Fitting an antibody to the IrrE N-terminal-like domain-containing protein of Macrococcus

This site asks a binder to handle several kinds of chemistry at once. Lysine-bearing loops with exposed backbone lie beside strands and helices that mix greasy and charged side chains. An antibody must cover the nonpolar patches while finding partners for the polar groups it takes out of water.

The target is a Macrococcus IrrE N-terminal-like domain-containing protein, possibly just one domain of it: MNLMKLRIGHIDYEVIEQKKPKNDDGTVCVGIIDYFDHEILLMKSLSAEHKRKTLAHEITHGLLHESGFETDEGIHSEDTVNRIGLTLHGFLKDNIEALYELYKPL

The starting binder is an antibody Fv: VH: EVQLVESGGGLVQPGGSLRLSCAASGFDFDDDRTHWVRQAPGKGLEWVASISDDGDNIYYADSVKGRFTISADTSKNTAYLQMNSLRAEDTAVYYCARKADEFIFAIFLDYWGQGTLVTVSS VL: DIQMTQSPSSLSASVGDRVTITCRASQSIIVALAWYQQKPGKAPKLLIYSADKLQSGVPSRFSGSRSGTDFTLTISSLQPEDFATYYCQQALTEPLTFGQGTKVEIK

In silico complex, binder last:
């Protein structure tokens, strides 16, 4: 089921809910970003808050990738994404109304 | 047609146990969450616990943590609430509820059962 | 935990009156606010989701609005079938929390 479309850099990523998202080695993950198909997959059974945290985590992967850092290149590590992703989640949660006021159409 | 039916309520003494069931029909019990919400007589609504349909993702209210255990059986489209060490303040009608699939990032409870009464009294 | 403060606890009104019920969240919940109607002996029924969107089958006399962390349920012209208790609920995160309820009595 398509949830939304998010533009990261110049690429539109489709956010999709899946029952048991699997990475390339068959491991079930709570979230996956697919840079080839431009998809972000979220595990459907997660609580709403966990989905939002997971989405921020995958967006952080997307930001690094679209900025030119391939997975495990430079600062694009899972540790970096965990740290920034959690901070991004909190930042959006706390500031989305102010950001909307700044960016809303005139 | 979507239906939720609770069962297992009754009268129990303090310190006793009961197991509630929430049987679902009219949708697949494999890709969302079941919530338990209780209502003491003449009082408001209190969320108790939730579980993913596959049984892997569980949350409890602090008031019941350590005493209640939630579980799910996908093959029976049923969630269970095992209530141990019951106290007088656990006396309530217990509802199971589920959100509709289109509510992805928020928990708007669109489907409710009829409730089952649990009375904890000496 | 996010606390929901609902007022009034009860009110009496005549058929045709405009009724307003308010709910305040202890912190931002954006638009993750639901309103439920509960009649005696029945389960709650979802009326409003996302603060201002009517659930399917809900009469247009019901409406919701938001100003920051303050939320309002309005019944524009009270009908006899609207005798019930109304609850707000924050829908942002578990643990879900409800307002204490507003009993609407029809005179």
């Amino acid at each position: 089921m398509n949830l939304m479309k998010l533009r990261i850099g110049h690429i539109d990523y489709e956010v999709i809910e899946q029952k048991k998202p699997k990475n390339d080695d068959g491991t079930v993950c709570v979230g996956i970003i697919d840079y080839f198909d431009h998809e972000i997959l979220l595990m459907k059974s997660l609580s709403a808050e966990h989905k939002r945290k997971t989405l921020a985590h995958e967006i952080t992967h997307g930001l690094l990738h679209e900025s030119g850092f391939e997975t495990d290149e430079g600062i694009h590590s899972e540790d970096t994404v965990n740290r920034i992703g959690l901070t991004l989640h909190g930042f959006l949660k706390d500031n989305i109304e102010a950001l909307y006021e700044l960016y809303k159409p005139l | 047609e979507v239906q939720l039916v609770e069962s297992g309520g009754g009268l129990v003494q303090p310190g006793g146990s009961l197991r509630l069931s929430c049987a679902a029909s009219g949708f697949d019990f494999d890709d969302d969450r079941t919530h338990w919400v209780r209502q003491a007589p003449g009082k408001g609504l209190e969320w108790v616990a939730s579980i993913s349909d596959d049984g892997d993702n569980i949350y409890y209210a602090d008031s019941v943590k350590g005493r209640f255990t939630i579980s799910a059986d996908t093959s029976k489209n049923t969630a269970y609430l095992q209530m141990n060490s019951l106290r007088a303040e656990d006396t309530a009608v217990y509802y199971c509820a589920r959100k509709a699939d289109e509510f992805i990032f928020a928990i708007f409870l669109d489907y409710w059962g009829q409730g089952t009464l649990v009375t904890v009294s000496s | 935990d996010i606390q929901m403060t609902q007022s009034p606890s009860s009110l009496s009104a005549s058929v045709g009156d405009r009724v307003t019920i308010t709910c305040r969240a202890s912190q931002s919940i954006i638009v993750a606010l639901a309103w439920y109607q509960q009649k005696p002996g029945k389960a709650p029924k979802l009326l409003i989701y996302s603060a201002d969107k009517l659930q399917s089958g809900v009469p247009s006399r019901f409406s919701g609005s938001r100003s920051g962390t303050d939320f309002t349920l309005t019944i524009s012209s009270l009908q006899p079938e609207d005798f019930a208790t109304y609850y707000c609920q924050q829908a942002l995160t578990e643990p879900l929390t409800f307002g204490q309820g507003t009993k609407v009595e029809i005179k």

All structures and binding effects described here are computed predictions, not measurements. H: and L: mark the antibody's heavy and light chains, each numbered sequentially, and residues without a prefix belong to the target. Each mutant is compared with the parent, the best design so far.

The first mutation is H:Asp30→Gln, in CDR-H1, where the aspartate lies against Lys19 and forms a salt bridge with it. Predicted binding is essentially unchanged, and the parent stays. Glutamine rests on Lys44 instead, so either the exposed salt bridge is worth little or the new contact offsets its loss.

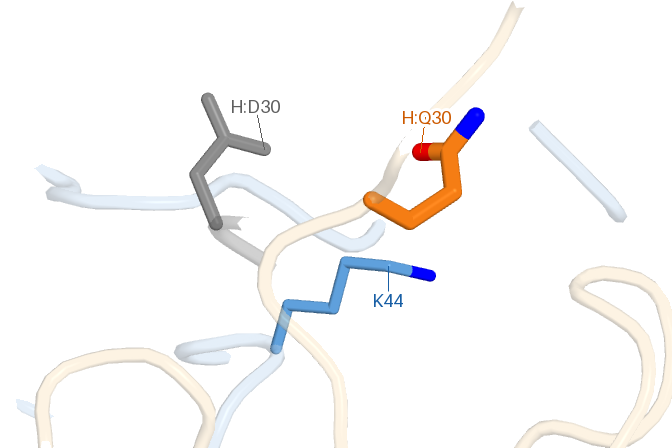
H:Asp30→Gln near Lys44, with the old binder laid onto the new pose, the old side chain gray, the new one orange and target residues blue. These views use one predicted model apiece and draw its polar contacts as dashes; a bond that most other predictions lack is treated as absent in the text.

L:Leu92→Ile changes a CDR-L3 residue that leans on Arg52 and shares a backbone hydrogen bond with it. The mutant ties in silico and is set aside. The hydrogen bond survives while the packing goes, suggesting that this packing adds little.

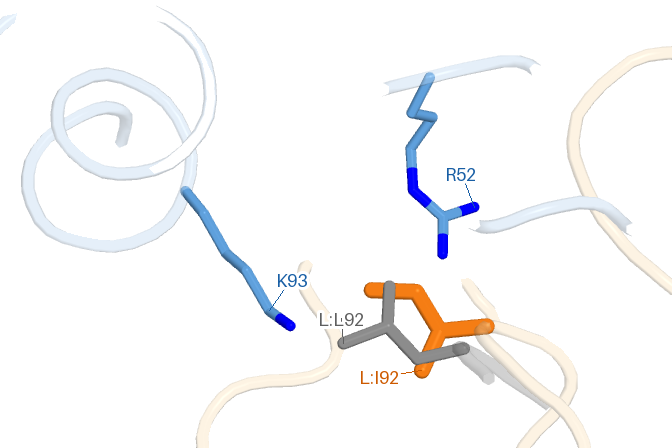
L:Leu92→Ile with Arg52 and Lys93.

H:Asp30→Asn replaces the partner of Lys19 with a neutral residue of similar shape. This is expected neither to help nor to hurt, so aspartate remains. Asparagine makes no lasting target contact, which strengthens the inference that the salt bridge is dispensable.

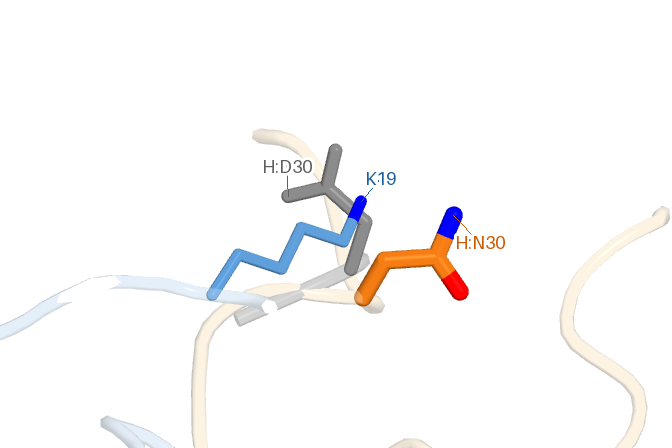
H:Asp30→Asn with Lys19.

H:Arg33→Asn shortens a CDR-H1 side chain that hydrogen-bonds to the backbone of Ser45. The prediction hardly moves, and the parent is retained. Asparagine only grazes Ser45 and Leu46, so arginine apparently contributes little overall.

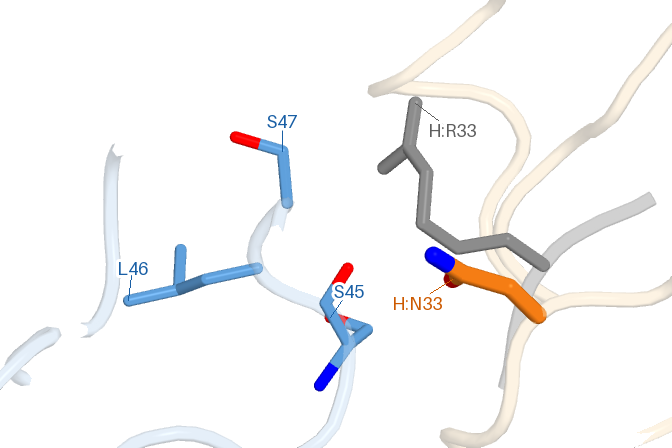
H:Arg33→Asn with Ser45, Leu46 and Ser47.

The next mutant pairs H:Phe105→Trp with L:Glu94→Phe. The phenylalanine, in CDR-H3, sits against Met4, Leu42, Lys51, Arg52 and Leu55 and has a backbone hydrogen bond with Arg52, while the CDR-L3 glutamate brushes Ser47. The pair underperforms in silico and is dropped. The complex cannot be modelled with confidence, so there are no new contacts to read. Added bulk is a plausible cause, but neither mutation can be singled out.

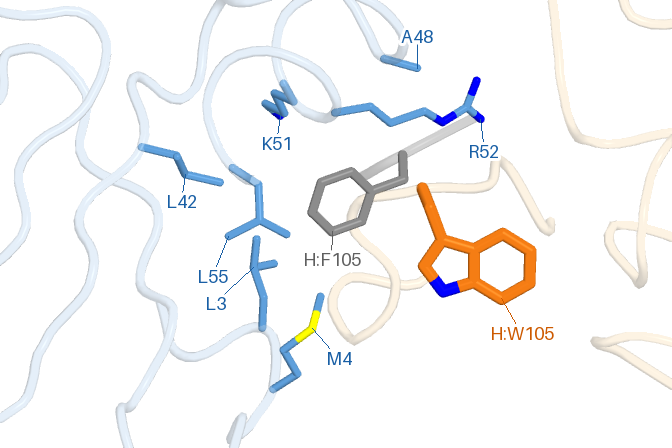
H:Phe105→Trp with surrounding residues including Met4, Leu42, Lys51, Arg52 and Leu55.

L:Ile30→Val trims a CDR-L1 side chain that touches Ile96. Modelled binding stays about level, and the mutation is not kept. Valine still reaches Ile96, and H:Arg33 now meets Ser47. Either branched side chain seems adequate for this hydrophobic contact.

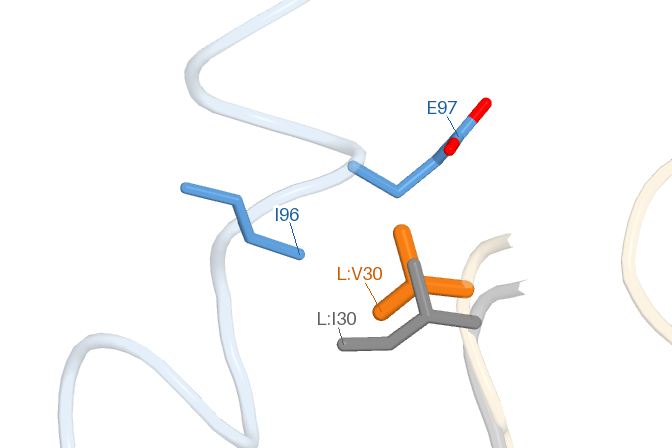
L:Ile30→Val with Ile96 and Glu97.

H:Arg33→Trp puts an indole ring in place of the arginine bonded to the Ser45 backbone. It is predicted to improve binding and becomes the parent. Tryptophan lies along Ser45, Leu46 and Ser47 and hydrogen-bonds to the backbone of Ser45 and Leu46. In CDR-H2, H:Asp54 and H:Asn57 also gain hydrogen bonds to Ser45. A broad, rigid ring with an NH donor probably covers this loop better than flexible arginine or small asparagine.

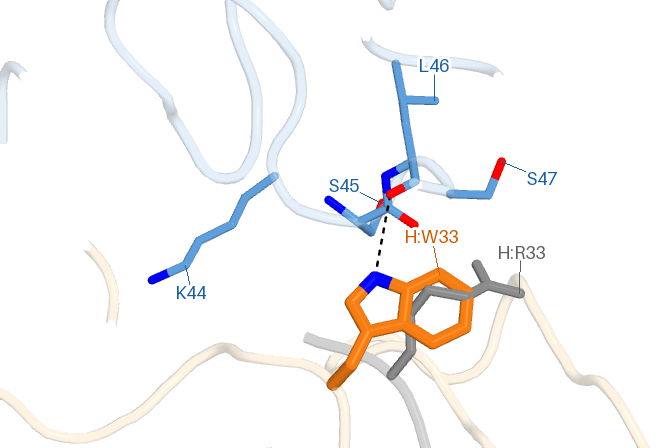
H:Arg33→Trp with Lys44, Ser45, Leu46 and Ser47.

H:Phe29→Tyr and L:Ala32→Leu come together, at CDR-H1 and CDR-L1 positions with no persistent target contact. The double mutant outperforms the parent in silico, and both mutations are carried forward. Tyrosine stays off the target and leucine just reaches Arg52. Meanwhile H:Trp33 loses its bond to the Ser45 backbone, and H:Ile107 leaves Ala48. These contacts do not explain the gain.

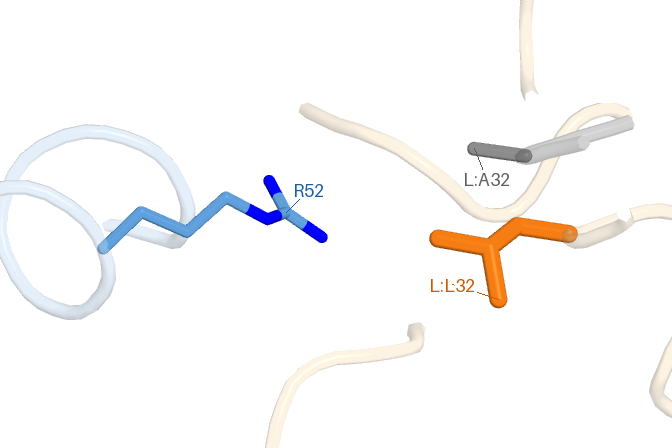
L:Ala32→Leu with Arg52.

H:Ser52→Asp adds charge to a CDR-H2 residue nestled against Ser45. The change is expected to hurt and is rejected. Aspartate still touches Ser45, and H:Asp53 and H:Asp54 gain salt bridges to Lys19, but H:Asp54 gives up its hydrogen bond to Ser45 and L:Glu94 comes off Ser47. A third consecutive carboxylate may push the loop into a poorer arrangement that the salt bridges cannot repay.

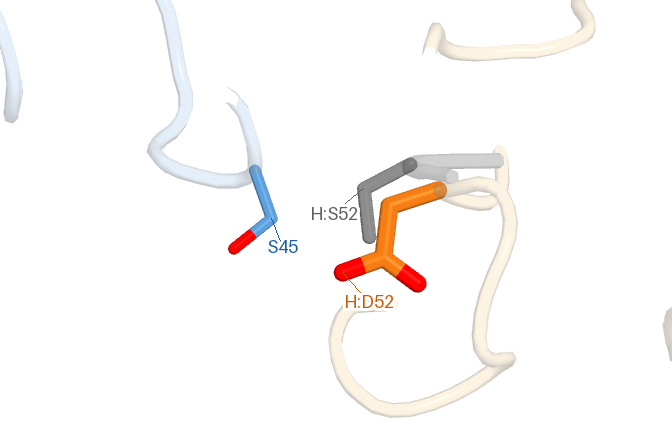
H:Ser52→Asp with Ser45.

H:Asp54→Gln alters a residue that both touches and hydrogen-bonds to Ser45. Glutamine is predicted to impair binding, so aspartate stays. The longer side chain leaves Ser45 and only skims Lys19 and Lys20. L:Glu94 again loses Ser47, although H:Ile104 gains Asn2. The short carboxylate seems better placed to hold Ser45.

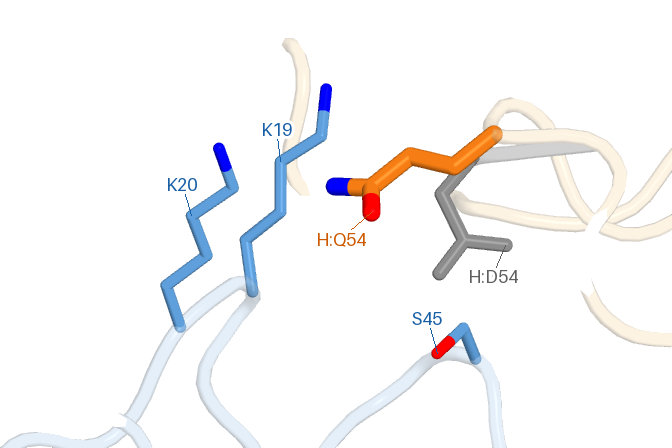
H:Asp54→Gln with Lys19, Lys20 and Ser45.

H:Asp53→Leu replaces an aspartate in only faint contact with Lys19 and Ser45. This mutant underperforms in silico and is discarded. Leucine finds no stable partner. H:Trp33 regains the Ser45 backbone and H:Ile104 meets Asn2, but L:Ile30 loses Ile96 and L:Glu94 loses Ser47 and its bond to the Ala48 backbone. A greasy group in this polar spot may shift how the whole antibody sits.

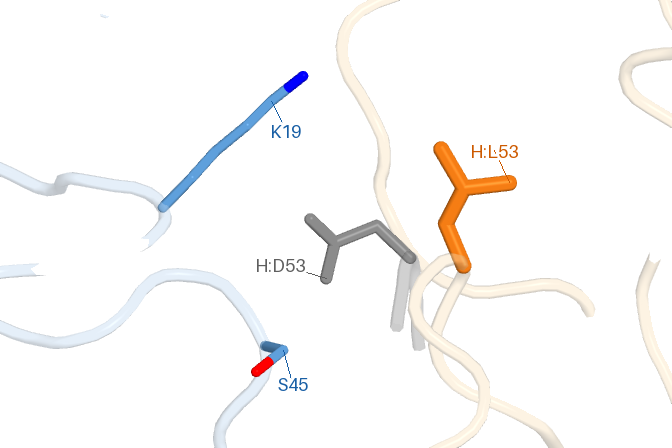
H:Asp53→Leu with Lys19 and Ser45.

H:Phe105→Val removes the ring that now contacts Met4, Val15, Leu42, Lys51, Arg52 and Leu55, at the position that has a backbone hydrogen bond with Arg52. The mutation is predicted to improve binding greatly, giving a new parent. Valine packs against Ala48, Lys51 and Arg52, and its backbone hydrogen bond is with Glu17. H:Ile104 leaves Glu17 and now lies on Met4, Val15 and Ile16. H:Asp31 gains packing on Lys19 and a backbone hydrogen bond with Lys44, and H:Asp53 bonds to the Ser45 backbone. The smaller residue probably lets CDR-H3 and its neighbors settle more closely, so a side chain that touches many residues need not be the best fit.

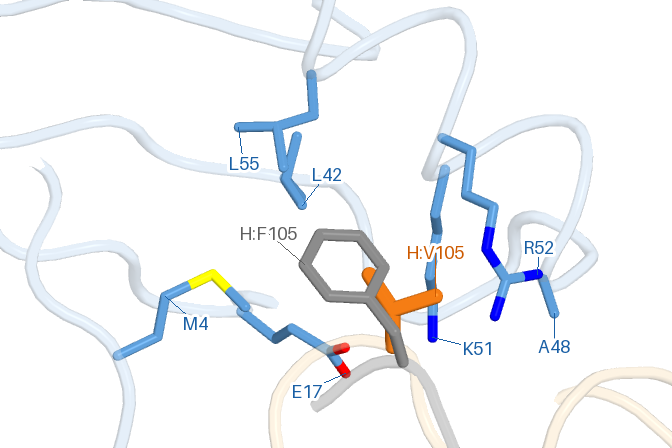
H:Phe105→Val with Met4, Glu17, Leu42, Ala48, Lys51, Arg52 and Leu55.

L:Glu94→Asp shortens an acid that rests on Ser47 and hydrogen-bonds to the Ala48 backbone. In silico it underperforms, and glutamate is kept. Aspartate loses both contacts. H:Asp31 also loses its salt bridge with Lys19 and its bond with Lys44, and H:Asp53 its bond to Ser45. The charge is the same, so reach is the likely issue.

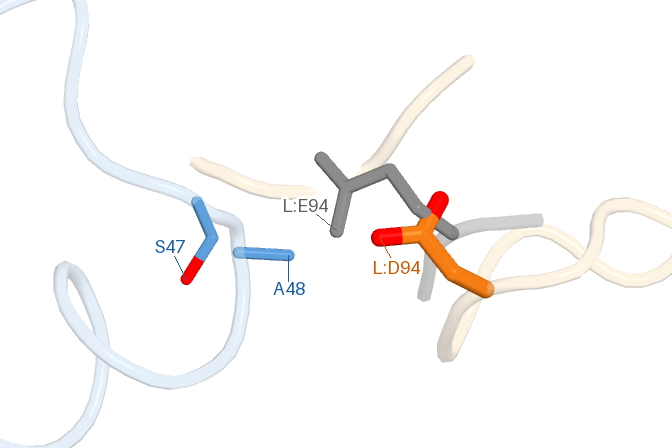
L:Glu94→Asp with Ser47 and Ala48.

H:Trp33→Tyr is combined with H:Ile104→Val. Here tryptophan covers Ser45 through Ser47 and bonds to the backbone of Lys44 and Leu46, while isoleucine touches Met4, Val15 and Ile16. Together the mutations are expected to hurt, and neither is adopted. Tyrosine bonds to the Ser45 backbone instead and misses Ser47, and valine misses Ile16. H:Asp31 and H:Asp54 gain salt bridges to Lys20, while H:Asp31 loses its links to Lys19 and Lys44, and H:Asp32 leaves Lys44. Both smaller residues cover less surface, and either could be responsible.

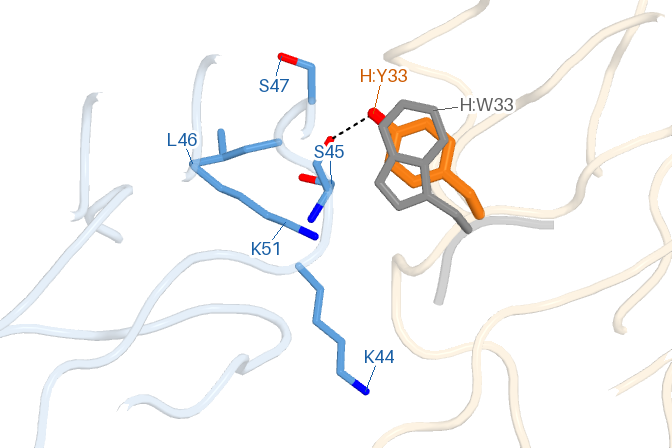
H:Trp33→Tyr with Lys44, Ser45, Leu46, Ser47 and Lys51.

L:Leu32→Pro replaces the leucine that lightly touches Arg52. No clear change in binding is predicted, so leucine stays. Proline has no regular target contact, suggesting that this side chain matters little in the current parent.

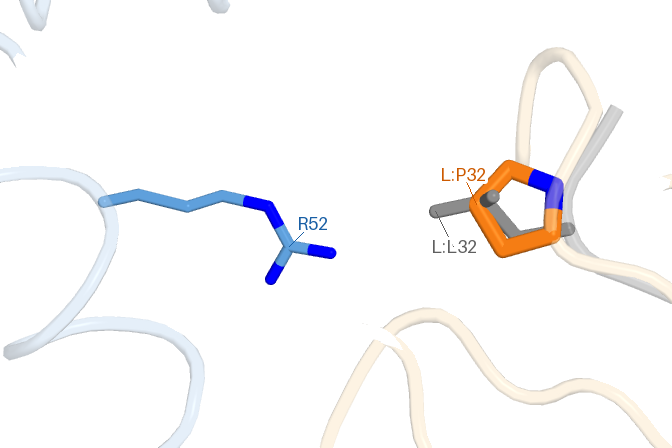
L:Leu32→Pro with Arg52.

H:Asp53→Leu returns, this time with L:Tyr49→Arg. The aspartate now packs against Lys19 and Ser45 and bonds to the Ser45 backbone, and the framework tyrosine lies on Leu3. The combination is predicted to impair binding and is not kept. Leucine again makes no lasting contact, arginine scarcely reaches Leu3, and H:Asp31 loses its salt bridge with Lys19 and its bond with Lys44. The leucine was unfavorable alone in an earlier parent and may account for this, leaving arginine's share unknown.

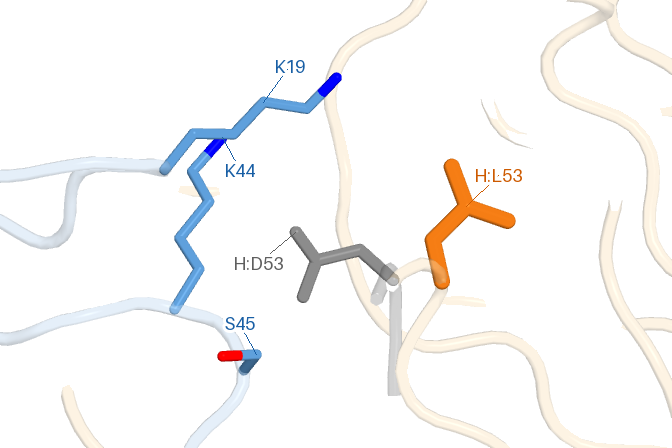
H:Asp53→Leu with Lys19, Lys44 and Ser45.

H:Ile104→Leu moves the branch point of the side chain that lies on Met4, Val15 and Ile16. The mutant underperforms by a wide margin in silico, and the parent stands. Leucine keeps Met4 and Val15 but trades Ile16 for Glu17. H:Glu102 loses its backbone-to-backbone hydrogen bond with Leu3, and H:Asp53 comes away from Ser45. Since the two residues are isomers, shape is the likely cause, with isoleucine perhaps both filling the patch and holding CDR-H3 in register.

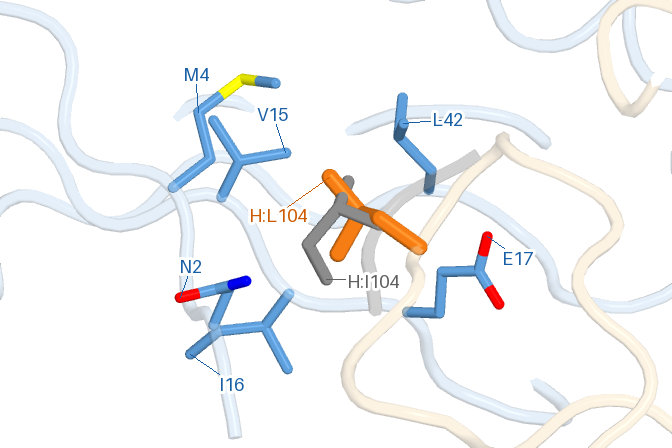
H:Ile104→Leu with Asn2, Met4, Val15, Ile16, Glu17 and Leu42.

The best design overall carries H:Phe29→Tyr, H:Arg33→Trp, H:Phe105→Val and L:Ala32→Leu. It is modelled with a confident interface and is predicted to bind far better than the starting antibody.

Its sequence is: VH: EVQLVESGGGLVQPGGSLRLSCAASGFDYDDDWTHWVRQAPGKGLEWVASISDDGDNIYYADSVKGRFTISADTSKNTAYLQMNSLRAEDTAVYYCARKADEFIVAIFLDYWGQGTLVTVSS VL: DIQMTQSPSSLSASVGDRVTITCRASQSIIVLLAWYQQKPGKAPKLLIYSADKLQSGVPSRFSGSRSGTDFTLTISSLQPEDFATYYCQQALTEPLTFGQGTKVEIK

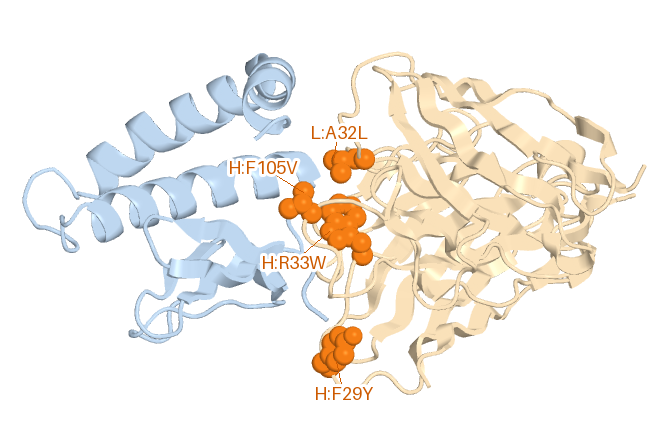
The final complex, with the target pale blue, the binder pale orange and the side chains that differ from the start as orange spheres.

For this target, the predictions favor a closely fitted CDR-H3. That means isoleucine at H:104 against Met4, Val15 and Ile16, and a compact valine at H:105 against Ala48, Lys51 and Arg52, with backbone hydrogen bonds to Leu3 and Glu17. Along the loop from Lys44 to Ser47 they favor tryptophan at H:33, a small neutral serine at H:52, and aspartates at H:53 and H:54 facing Ser45. At L:94 they favor glutamate, which is long enough to reach the Ala48 backbone.

H:30, L:30, L:32 and L:92 appear tolerant of the replacements tried. The predictions argue against a large aromatic at H:105, leucine at H:104 or H:53, extra charge at H:52 and a shorter acid at L:94. They also disfavor trading close packing and hydrogen bonds around Ser45 for salt bridges to Lys19 or Lys20.